Designing a minibinder for an Olleya acyl-CoA thioester hydrolase

The target is acyl-CoA thioester hydrolase from Olleya.

Target sequence: MKSYSQTLTVTPNDLDELNHVNNVKYIEWVNQVAKAHWVTHATQQILDQYFWVLISHHIDYKQEIVLGQTVTLNTYVKSCQGLTSIRVVEILVDGKICAYSETKWCLIHTENNKPARITSEIITLFQ

Starting binder sequence: SREDELANRLHDMFEAVLDEIEAAGSKARMRELMREFMRRYRRIVAEQGFDEEEERFLRRLLGLFVNSLLHAIRNA

Folding the sequences together gives this model.
């Protein structure tokens, strides 16, 4: 199971009125690292033919994140079969999980916006 | 899982009805085919007795199928 990571540093624009990272920002980070993982591993032909649509998002907020902290976004695909995939995103500070996310996605053909079965080629990209 | 099996069944139904819509000679027939698809979906959900979480998943997936079918009807 291949994982993908990015890092970023918390800025004032990320904060809520309690000086903690805004919960909406966590969702932005989840989408950011998920897209980066897909784009980095998929061939141009696959990117031209397919995209993913979010079906559901579960997120557990375990620890607040504050200004100046370095955040690691780590992601991997937990399951990928049939029409849907389940992606894990872990949001970490100093090796400790501050938020845990599972997202479920449906594969779509770009040309006709038609839901598509996940091909063995795509499954292999995440293994 | 039960969700995965139904998703596959709905996808098979979707592909079959899409083929019929693409072969239909009028938009009135296409809309009738869409209504038939919806009736079949509702019947299956009623017969299987899914819980709320399963039904939410299926409704979101249904929305993707319906969007694709409506697109096909509009561009026919």
């Amino acid at each position: 199971m291949k994982s993908y990571s990015q890092t970023l540093t918390v800025t004032p624009n990320d904060l809520d009125e309690l000086n903690h990272v805004n919960n909406v920002k966590y969702i932005e980070w989840v989408n950011q690292v998920a897209k980066a993982h897909w784009v980095t591993h998929a061939t141009q032909q696959i990117l031209d033919q397919y995209f993913w649509v979010l079906i559901s998002h579960h997120i557990d907020y375990k620890q607040e994140i504050v200004l100046g902290q370095t955040v690691t976004l780590n992601t991997y695909v937990k399951s990928c079969q049939g029409l849907t995939s389940i992606r894990v995103v872990e949001i970490l500070v100093d090796g400790k999980i501050c938020a845990y996310s599972e997202t479920k996605w449906c594969l779509i053909h770009t040309e006709n916006n038609k839901p598509a079965r996940i091909t063995s080629e795509i499954i292999t990209l995440f293994q | 899982s039960r969700e995965d099996e139904l998703a596959n069944r709905l996808h098979d139904m979707f592909e079959a009805v899409l083929d019929e819509i693409e072969a239909a000679g009028s938009k009135a027939r296409m809309r009738e085919l869409m209504r038939e698809f919806m009736r079949r979906y509702r019947r299956i959900v009623a017969e299987q007795g899914f819980d709320e979480e399963e039904e939410r998943f299926l409704r979101r997936l249904l929305g993707l199928f319906v969007n694709s079918l409506l697109h096909a009807i509009r561009n026919a």

All structures and effects on binding described here are computed, and none has been measured in an experiment.

Is H11R predicted to improve on the starting design, our first baseline, where binder H11 rests against target L83 and R117 and hydrogen-bonds to R117 and the P115 backbone? No, it is a large step backward. The variant cannot be placed reliably on the target, perhaps because arginine is too long for the site and brings positive charge next to R117.

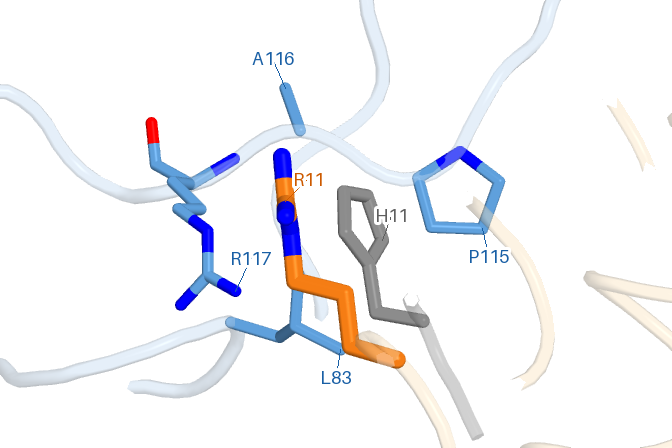
Binder H11R is shown with the old side chain in gray, the new one in orange, and target L83, P115, A116 and R117 in blue. The close-ups each come from a single predicted structure, whose polar contacts are dashed; a bond that most other predictions lack is treated as absent in the text.

Does H11E, replacing the same histidine beside target L83, P115 and R117, outperform the baseline in predicted binding? No, it underperforms badly, and no dependable binding arrangement emerges. A charge complementary to R117 is not enough, which suggests that the site depends on histidine's ring shape and hydrogen bonding.

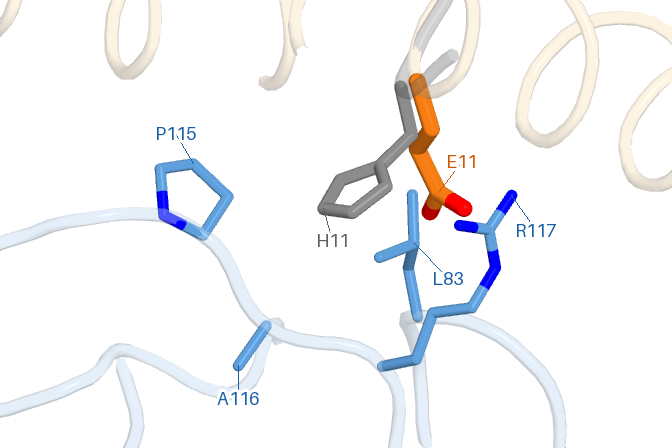
Binder H11E is laid onto the earlier design's pose beside target L83, P115, A116 and R117.

Is modeled binding worse or better with N8E, where the binder's asparagine only grazes target G82 and R117? Neither; it is about unchanged. E8 forms a salt bridge with R117, but the attraction may be offset by the cost of holding a long, flexible side chain still.

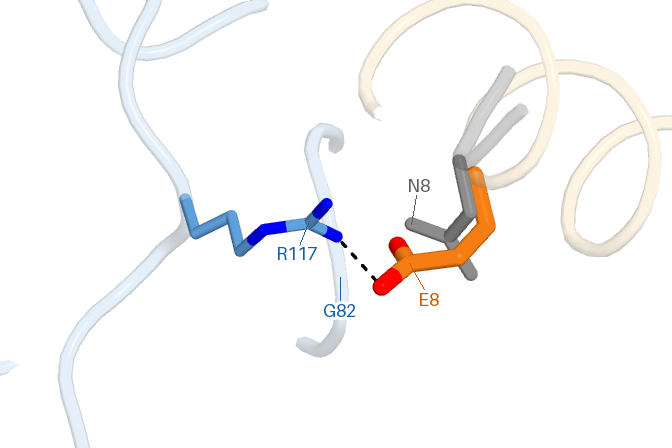
Binder N8E is shown with target G82 and R117.

Is E3Y, which replaces a binder glutamate salt-bridged to target K104, a predicted gain, a loss or neutral? A loss. The variant's position on the target is uncertain, so its contacts cannot be read, though losing the attraction to K104 is a plausible cause.

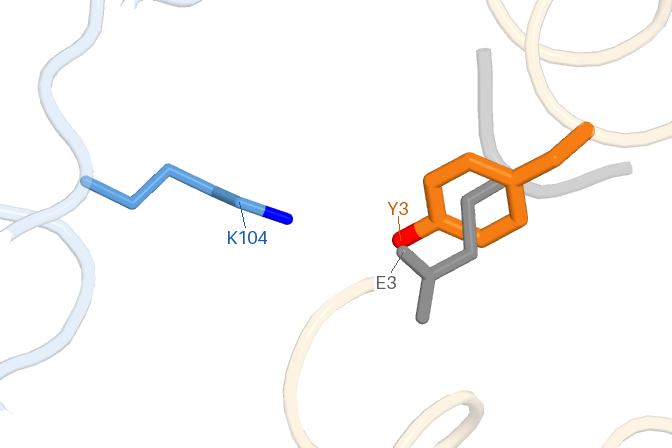
Binder E3Y is laid onto the earlier design's pose near target K104.

Would R39E, a charge reversal on binder helix 2 at a residue with no lasting target contact, be an expected improvement? No, the two designs are roughly equal. E39 also stays clear of the target, which probably explains why its charge matters little.

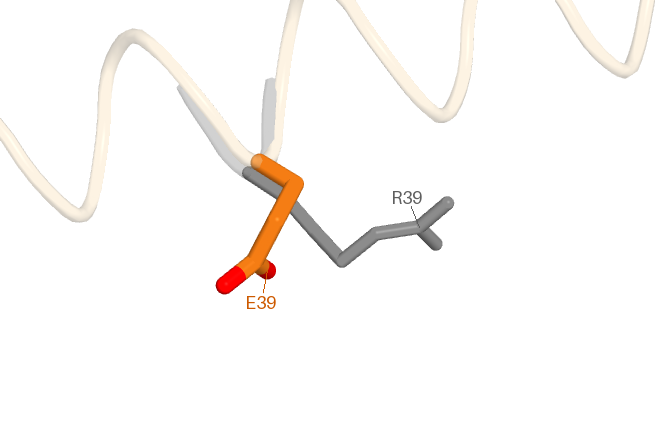
Binder R39E is shown with no target residue close enough to draw.

Does L61W, enlarging a helix 3 leucine that lightly brushes target L83 and C106, beat the baseline in modeled binding? No, it falls far short. No trustworthy complex is obtained, and the likely reason is that the space suits leucine but cannot hold tryptophan's double ring.

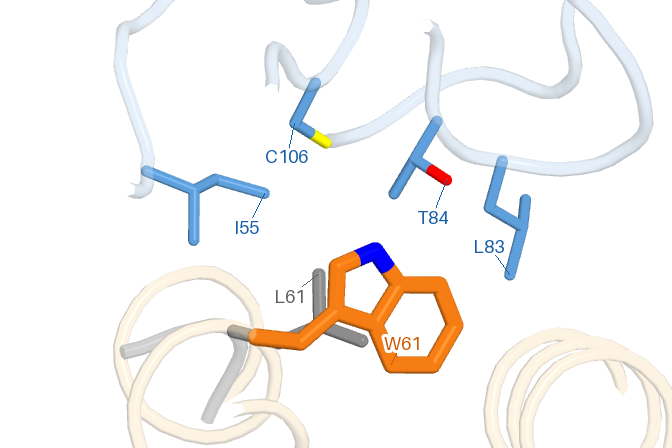
Binder L61W is shown with target I55, L83, T84 and C106.

Is predicted binding worse or better with N8D, at the helix 1 asparagine that skims target G82 and R117? Better, and this design becomes the baseline. D8 makes a salt bridge with R117 and also hydrogen-bonds to it through its own backbone. Since glutamate offers the same charge without benefit, aspartate's shorter reach seems to hold R117 in a more favorable position.

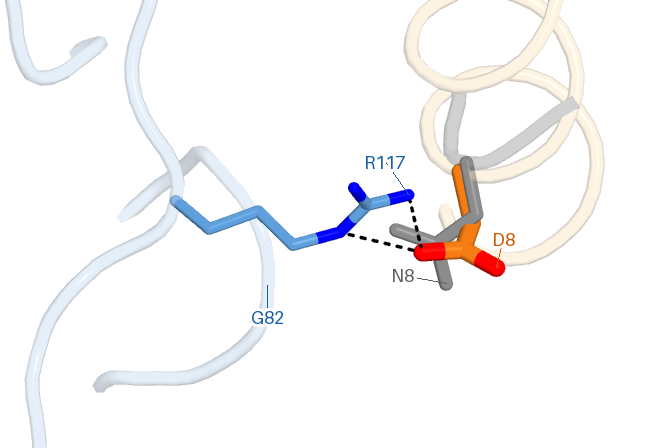
Binder N8D is shown with target G82 and R117.

Binder R60, on helix 3, lies against target I55 and hydrogen-bonds to the backbone of L54 and I55. Does R60I count as a computed gain, a loss or neutral? A loss. I60 still touches I55 but makes neither hydrogen bond, and its stiff, branched shape may sit awkwardly against the target strand.

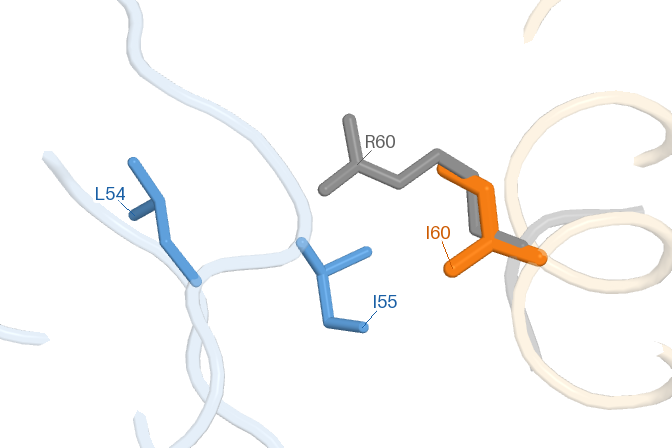
Binder R60I is shown with target L54 and I55.

Is E22L, at a helix 1 glutamate that makes no consistent target contact, predicted to be an improvement? No, it is about level with the baseline. L22 finds no partner either, so the added hydrophobic surface apparently goes unused.

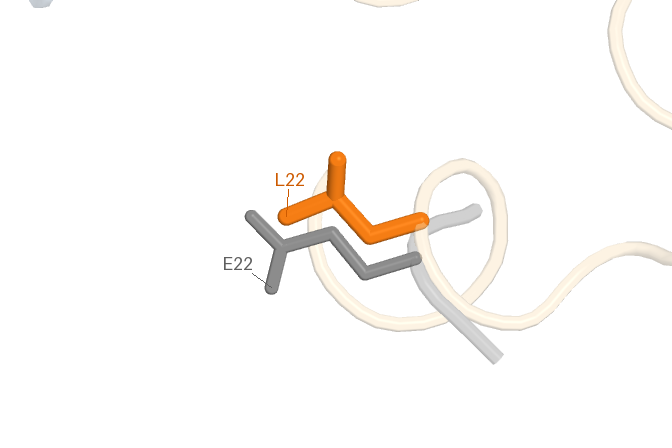
Binder E22L is shown with no target residue near enough to draw.

Does R60V, removing the arginine that meets target I55 and bonds to the L54 and I55 backbone, outperform the baseline in the predictions? No, it underperforms. V60 keeps only the contact with I55. Valine and isoleucine both branch close to the backbone, a shape that helices tolerate poorly, and this may contribute to both results.

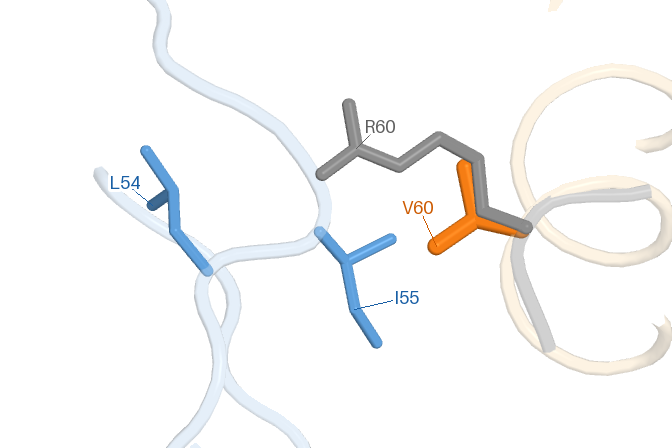
Binder R60V is shown with target L54 and I55.

Is binding expected to be worse or better with L18Y, where the helix 1 leucine leans on target K114? Much better, and L18Y joins N8D in the baseline. Y18 also lies against K114, while the salt bridge from binder E3 to target K104 disappears. These contacts alone do not explain the size of the gain, though a flat aromatic ring may support lysine's long chain and positive charge better than leucine does.

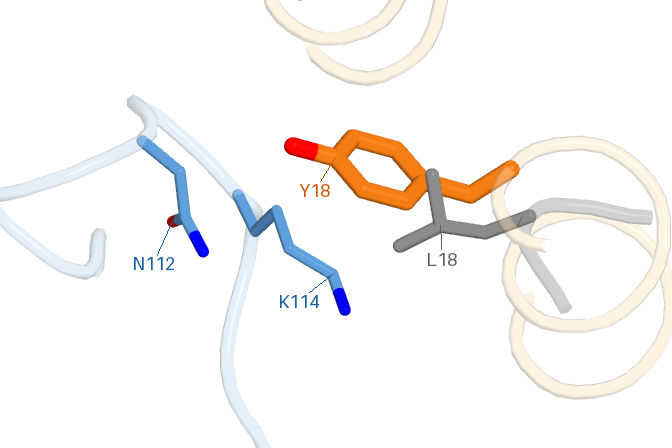
Binder L18Y is shown with target N112 and K114.

Should N67D, at a helix 3 asparagine in glancing contact with target N113, be called a predicted gain, a loss or neutral? Neutral. D67 has no persistent target contact, suggesting that the original one contributes little.

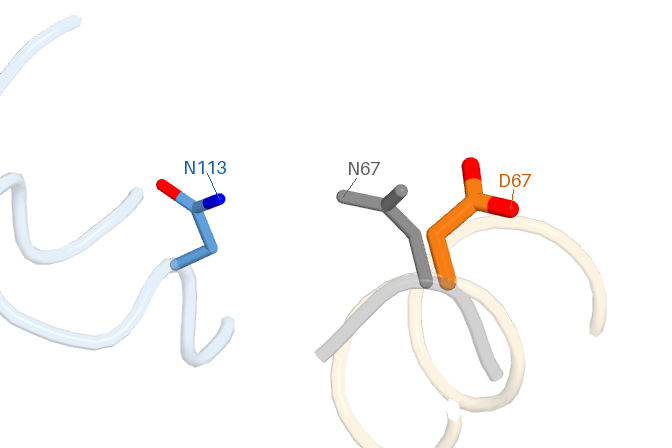
Binder N67D is shown with target N113.

Is R60A a predicted improvement, given that the binder's arginine now touches target I55 and hydrogen-bonds to the L54 backbone? No, it is roughly equal, so R60 stays. A60 still meets I55, and binder L64 gains contact with that residue as binder F57 loses it. The hydrogen bond thus looks dispensable in this baseline. Shape may better explain the isoleucine and valine results, since alanine is small and well suited to a helix.

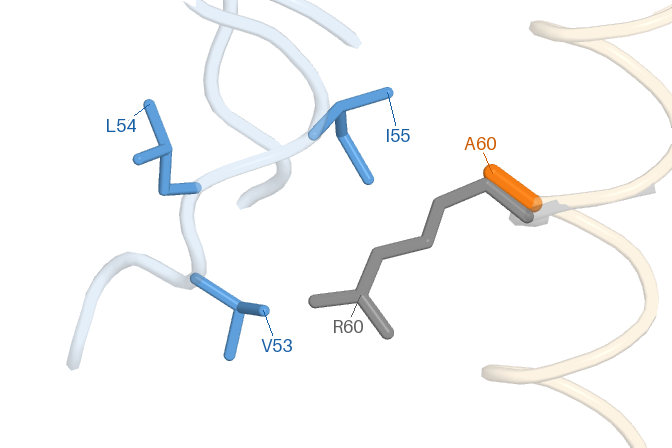
Binder R60A is shown with target V53, L54 and I55.

Does L64H, replacing a helix 3 leucine seated against target C106, surpass the baseline in computed binding? No, it does far worse. H64 touches target V53 instead. Binder R60 shifts its hydrogen bond from the target's L54 backbone to that of I55, binder H71 leaves target N112, and binder E3 regains its salt bridge with target K104. A polar ring probably suits this hydrophobic patch poorly and unsettles the interface.

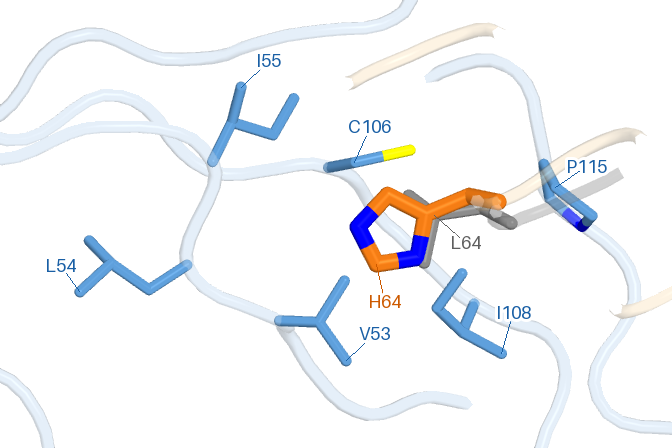
Binder L64H is shown with target residues including V53, I55, C106 and I108.

Binder S68, on helix 3, hydrogen-bonds to the backbone of target N112 and sits against K114. Is modeled binding worse or better with S68A? Better, and the substitution is carried forward with N8D+L18Y. A68 gives up the hydrogen bond but keeps the K114 contact, and binder R60 regains its bond to the target's I55 backbone. Alanine may help by steadying the helix and being easier to bury than serine.

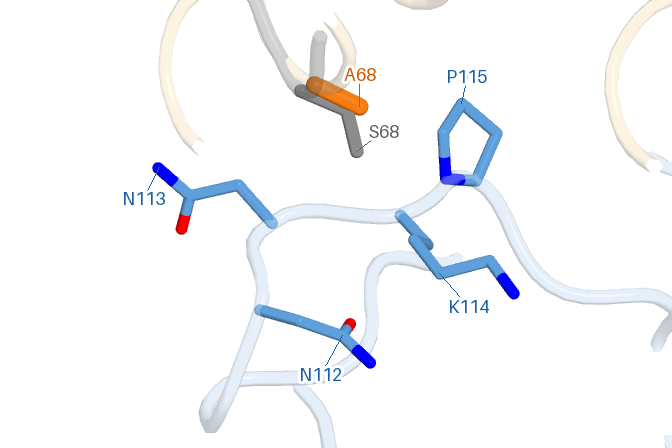
Binder S68A is shown with target N112, N113, K114 and P115.

Is R9K, at a helix 1 arginine with no stable target partner, an expected gain, a loss or neutral? Neutral. K9 keeps the positive charge and likewise does not engage the target. Binder R60 loses its hydrogen bond to the target's I55 backbone, apparently at little cost.

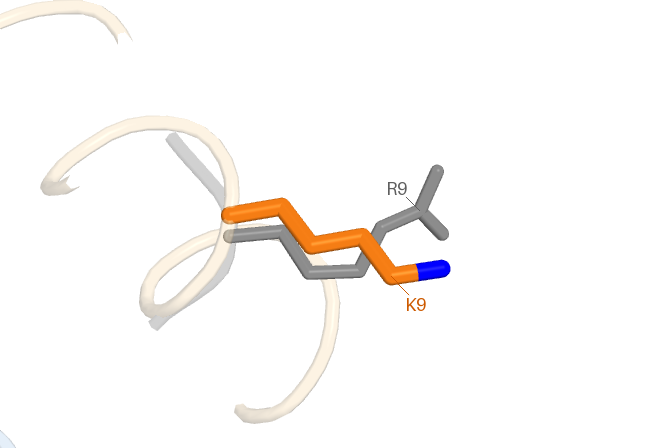
Binder R9K is shown with no target residue within drawing range.

Would Y18L, returning the tyrosine that lies along target K114 to leucine, be a predicted improvement? No, it is a large step backward. L18 scarcely reaches K114, and binder H11 and F14 no longer nestle against target P115, although binder D4 gains a hydrogen bond to target Q81. Tyrosine appears to help seat this stretch of helix 1 on the target loop.

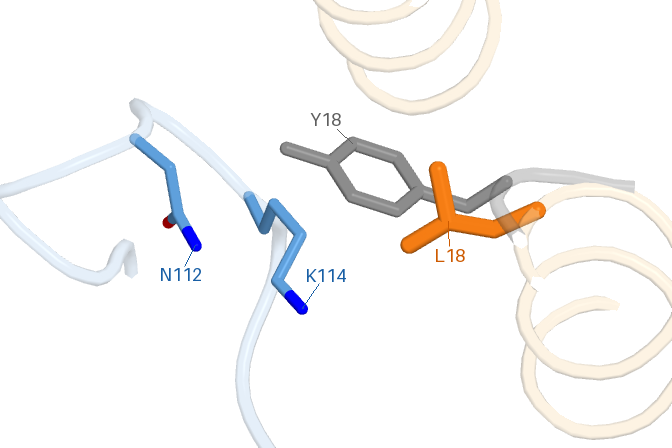
Binder Y18L is shown with target N112 and K114.

Does R60W outperform the baseline in predicted binding when it replaces the arginine touching target I55 and bonded to the L54 and I55 backbone? No, it underperforms by a wide margin. W60 retains only the I55 contact. Because alanine is tolerated without hydrogen bonds, tryptophan's rigid bulk is the more likely problem.

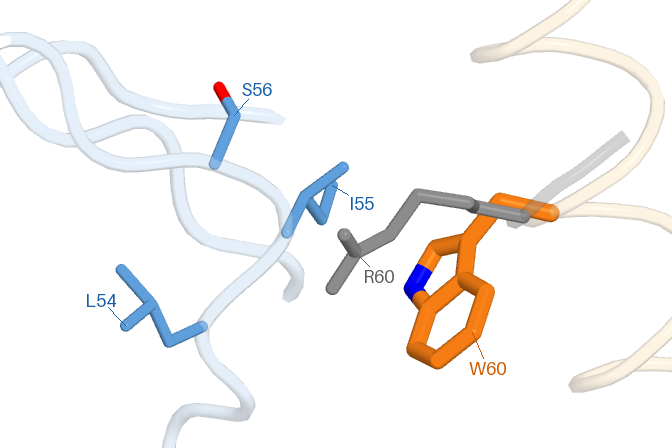
Binder R60W is shown with target L54, I55 and S56.

Is computed binding worse or better with L64R, at the binder leucine resting on target C106? Much worse. R64 lies against target V53 and I108 instead, and the backbone of binder D8 loses its hydrogen bond to target R117. As with histidine, the probable cost is putting a polar group on a hydrophobic surface.

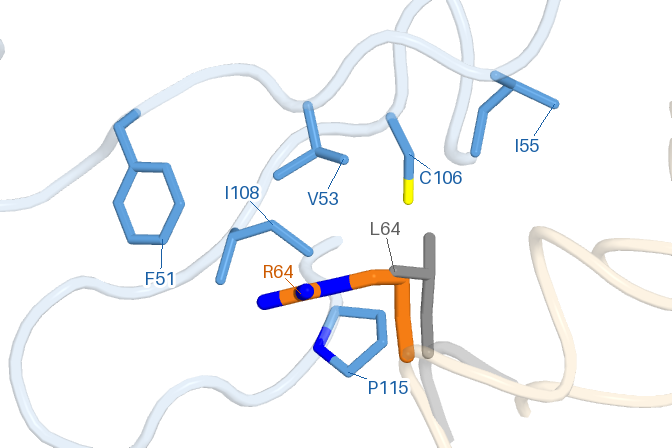
Binder L64R is shown with target residues including V53, I55, C106 and I108.

The best design overall is N8D+L18Y+S68A, which is predicted to bind far better than the start and has a confidently modeled interface.

Final binder sequence: SREDELADRLHDMFEAVYDEIEAAGSKARMRELMREFMRRYRRIVAEQGFDEEEERFLRRLLGLFVNALLHAIRNA

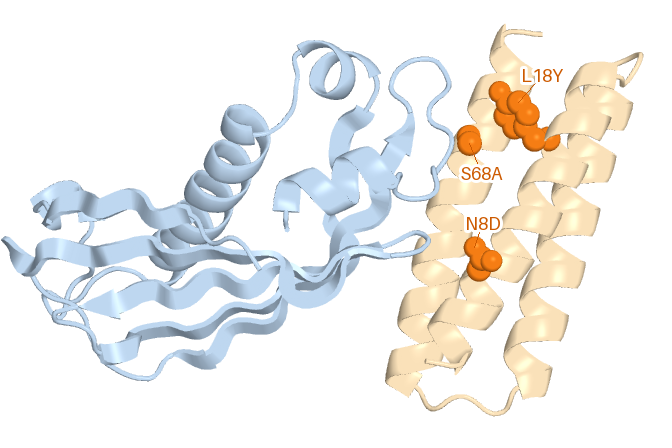
The whole final complex shows the target in pale blue and the binder in pale orange, with the N8D+L18Y+S68A side chains as orange spheres.

What does this target want from a binder? Along helix 1, the predictions favor side chains that complement the target loop from K114 to R117. Binder D8 and D12 pair with R117, with aspartate preferred to glutamate at position 8, and binder E15 pairs with K114. Binder H11 supplies a compact, hydrogen-bonding ring among target L83, P115 and R117. The binder's aromatic F14 and Y18 lie against K114, with the tyrosine giving the largest predicted gain.

Along helix 3, the predictions favor a mostly hydrophobic face. Binder F57 covers target I55, T84 and K104, while binder L61, L64 and F65 meet target L83, C106 and P115, respectively. A small alanine suits binder position 68 beside target K114, and binder H71 rests on target N112 and N113. Binder position 60 accepts arginine or alanine.

The predictions argue against arginine or glutamate at binder position 11, tryptophan at 60 or 61, isoleucine or valine at 60, and polar or charged replacements for L64. Tyrosine at position 3 is also disfavored, even though the E3 salt bridge is absent from the final design. The substitutions tried at binder positions 9, 22, 39 and 67 make little predicted difference.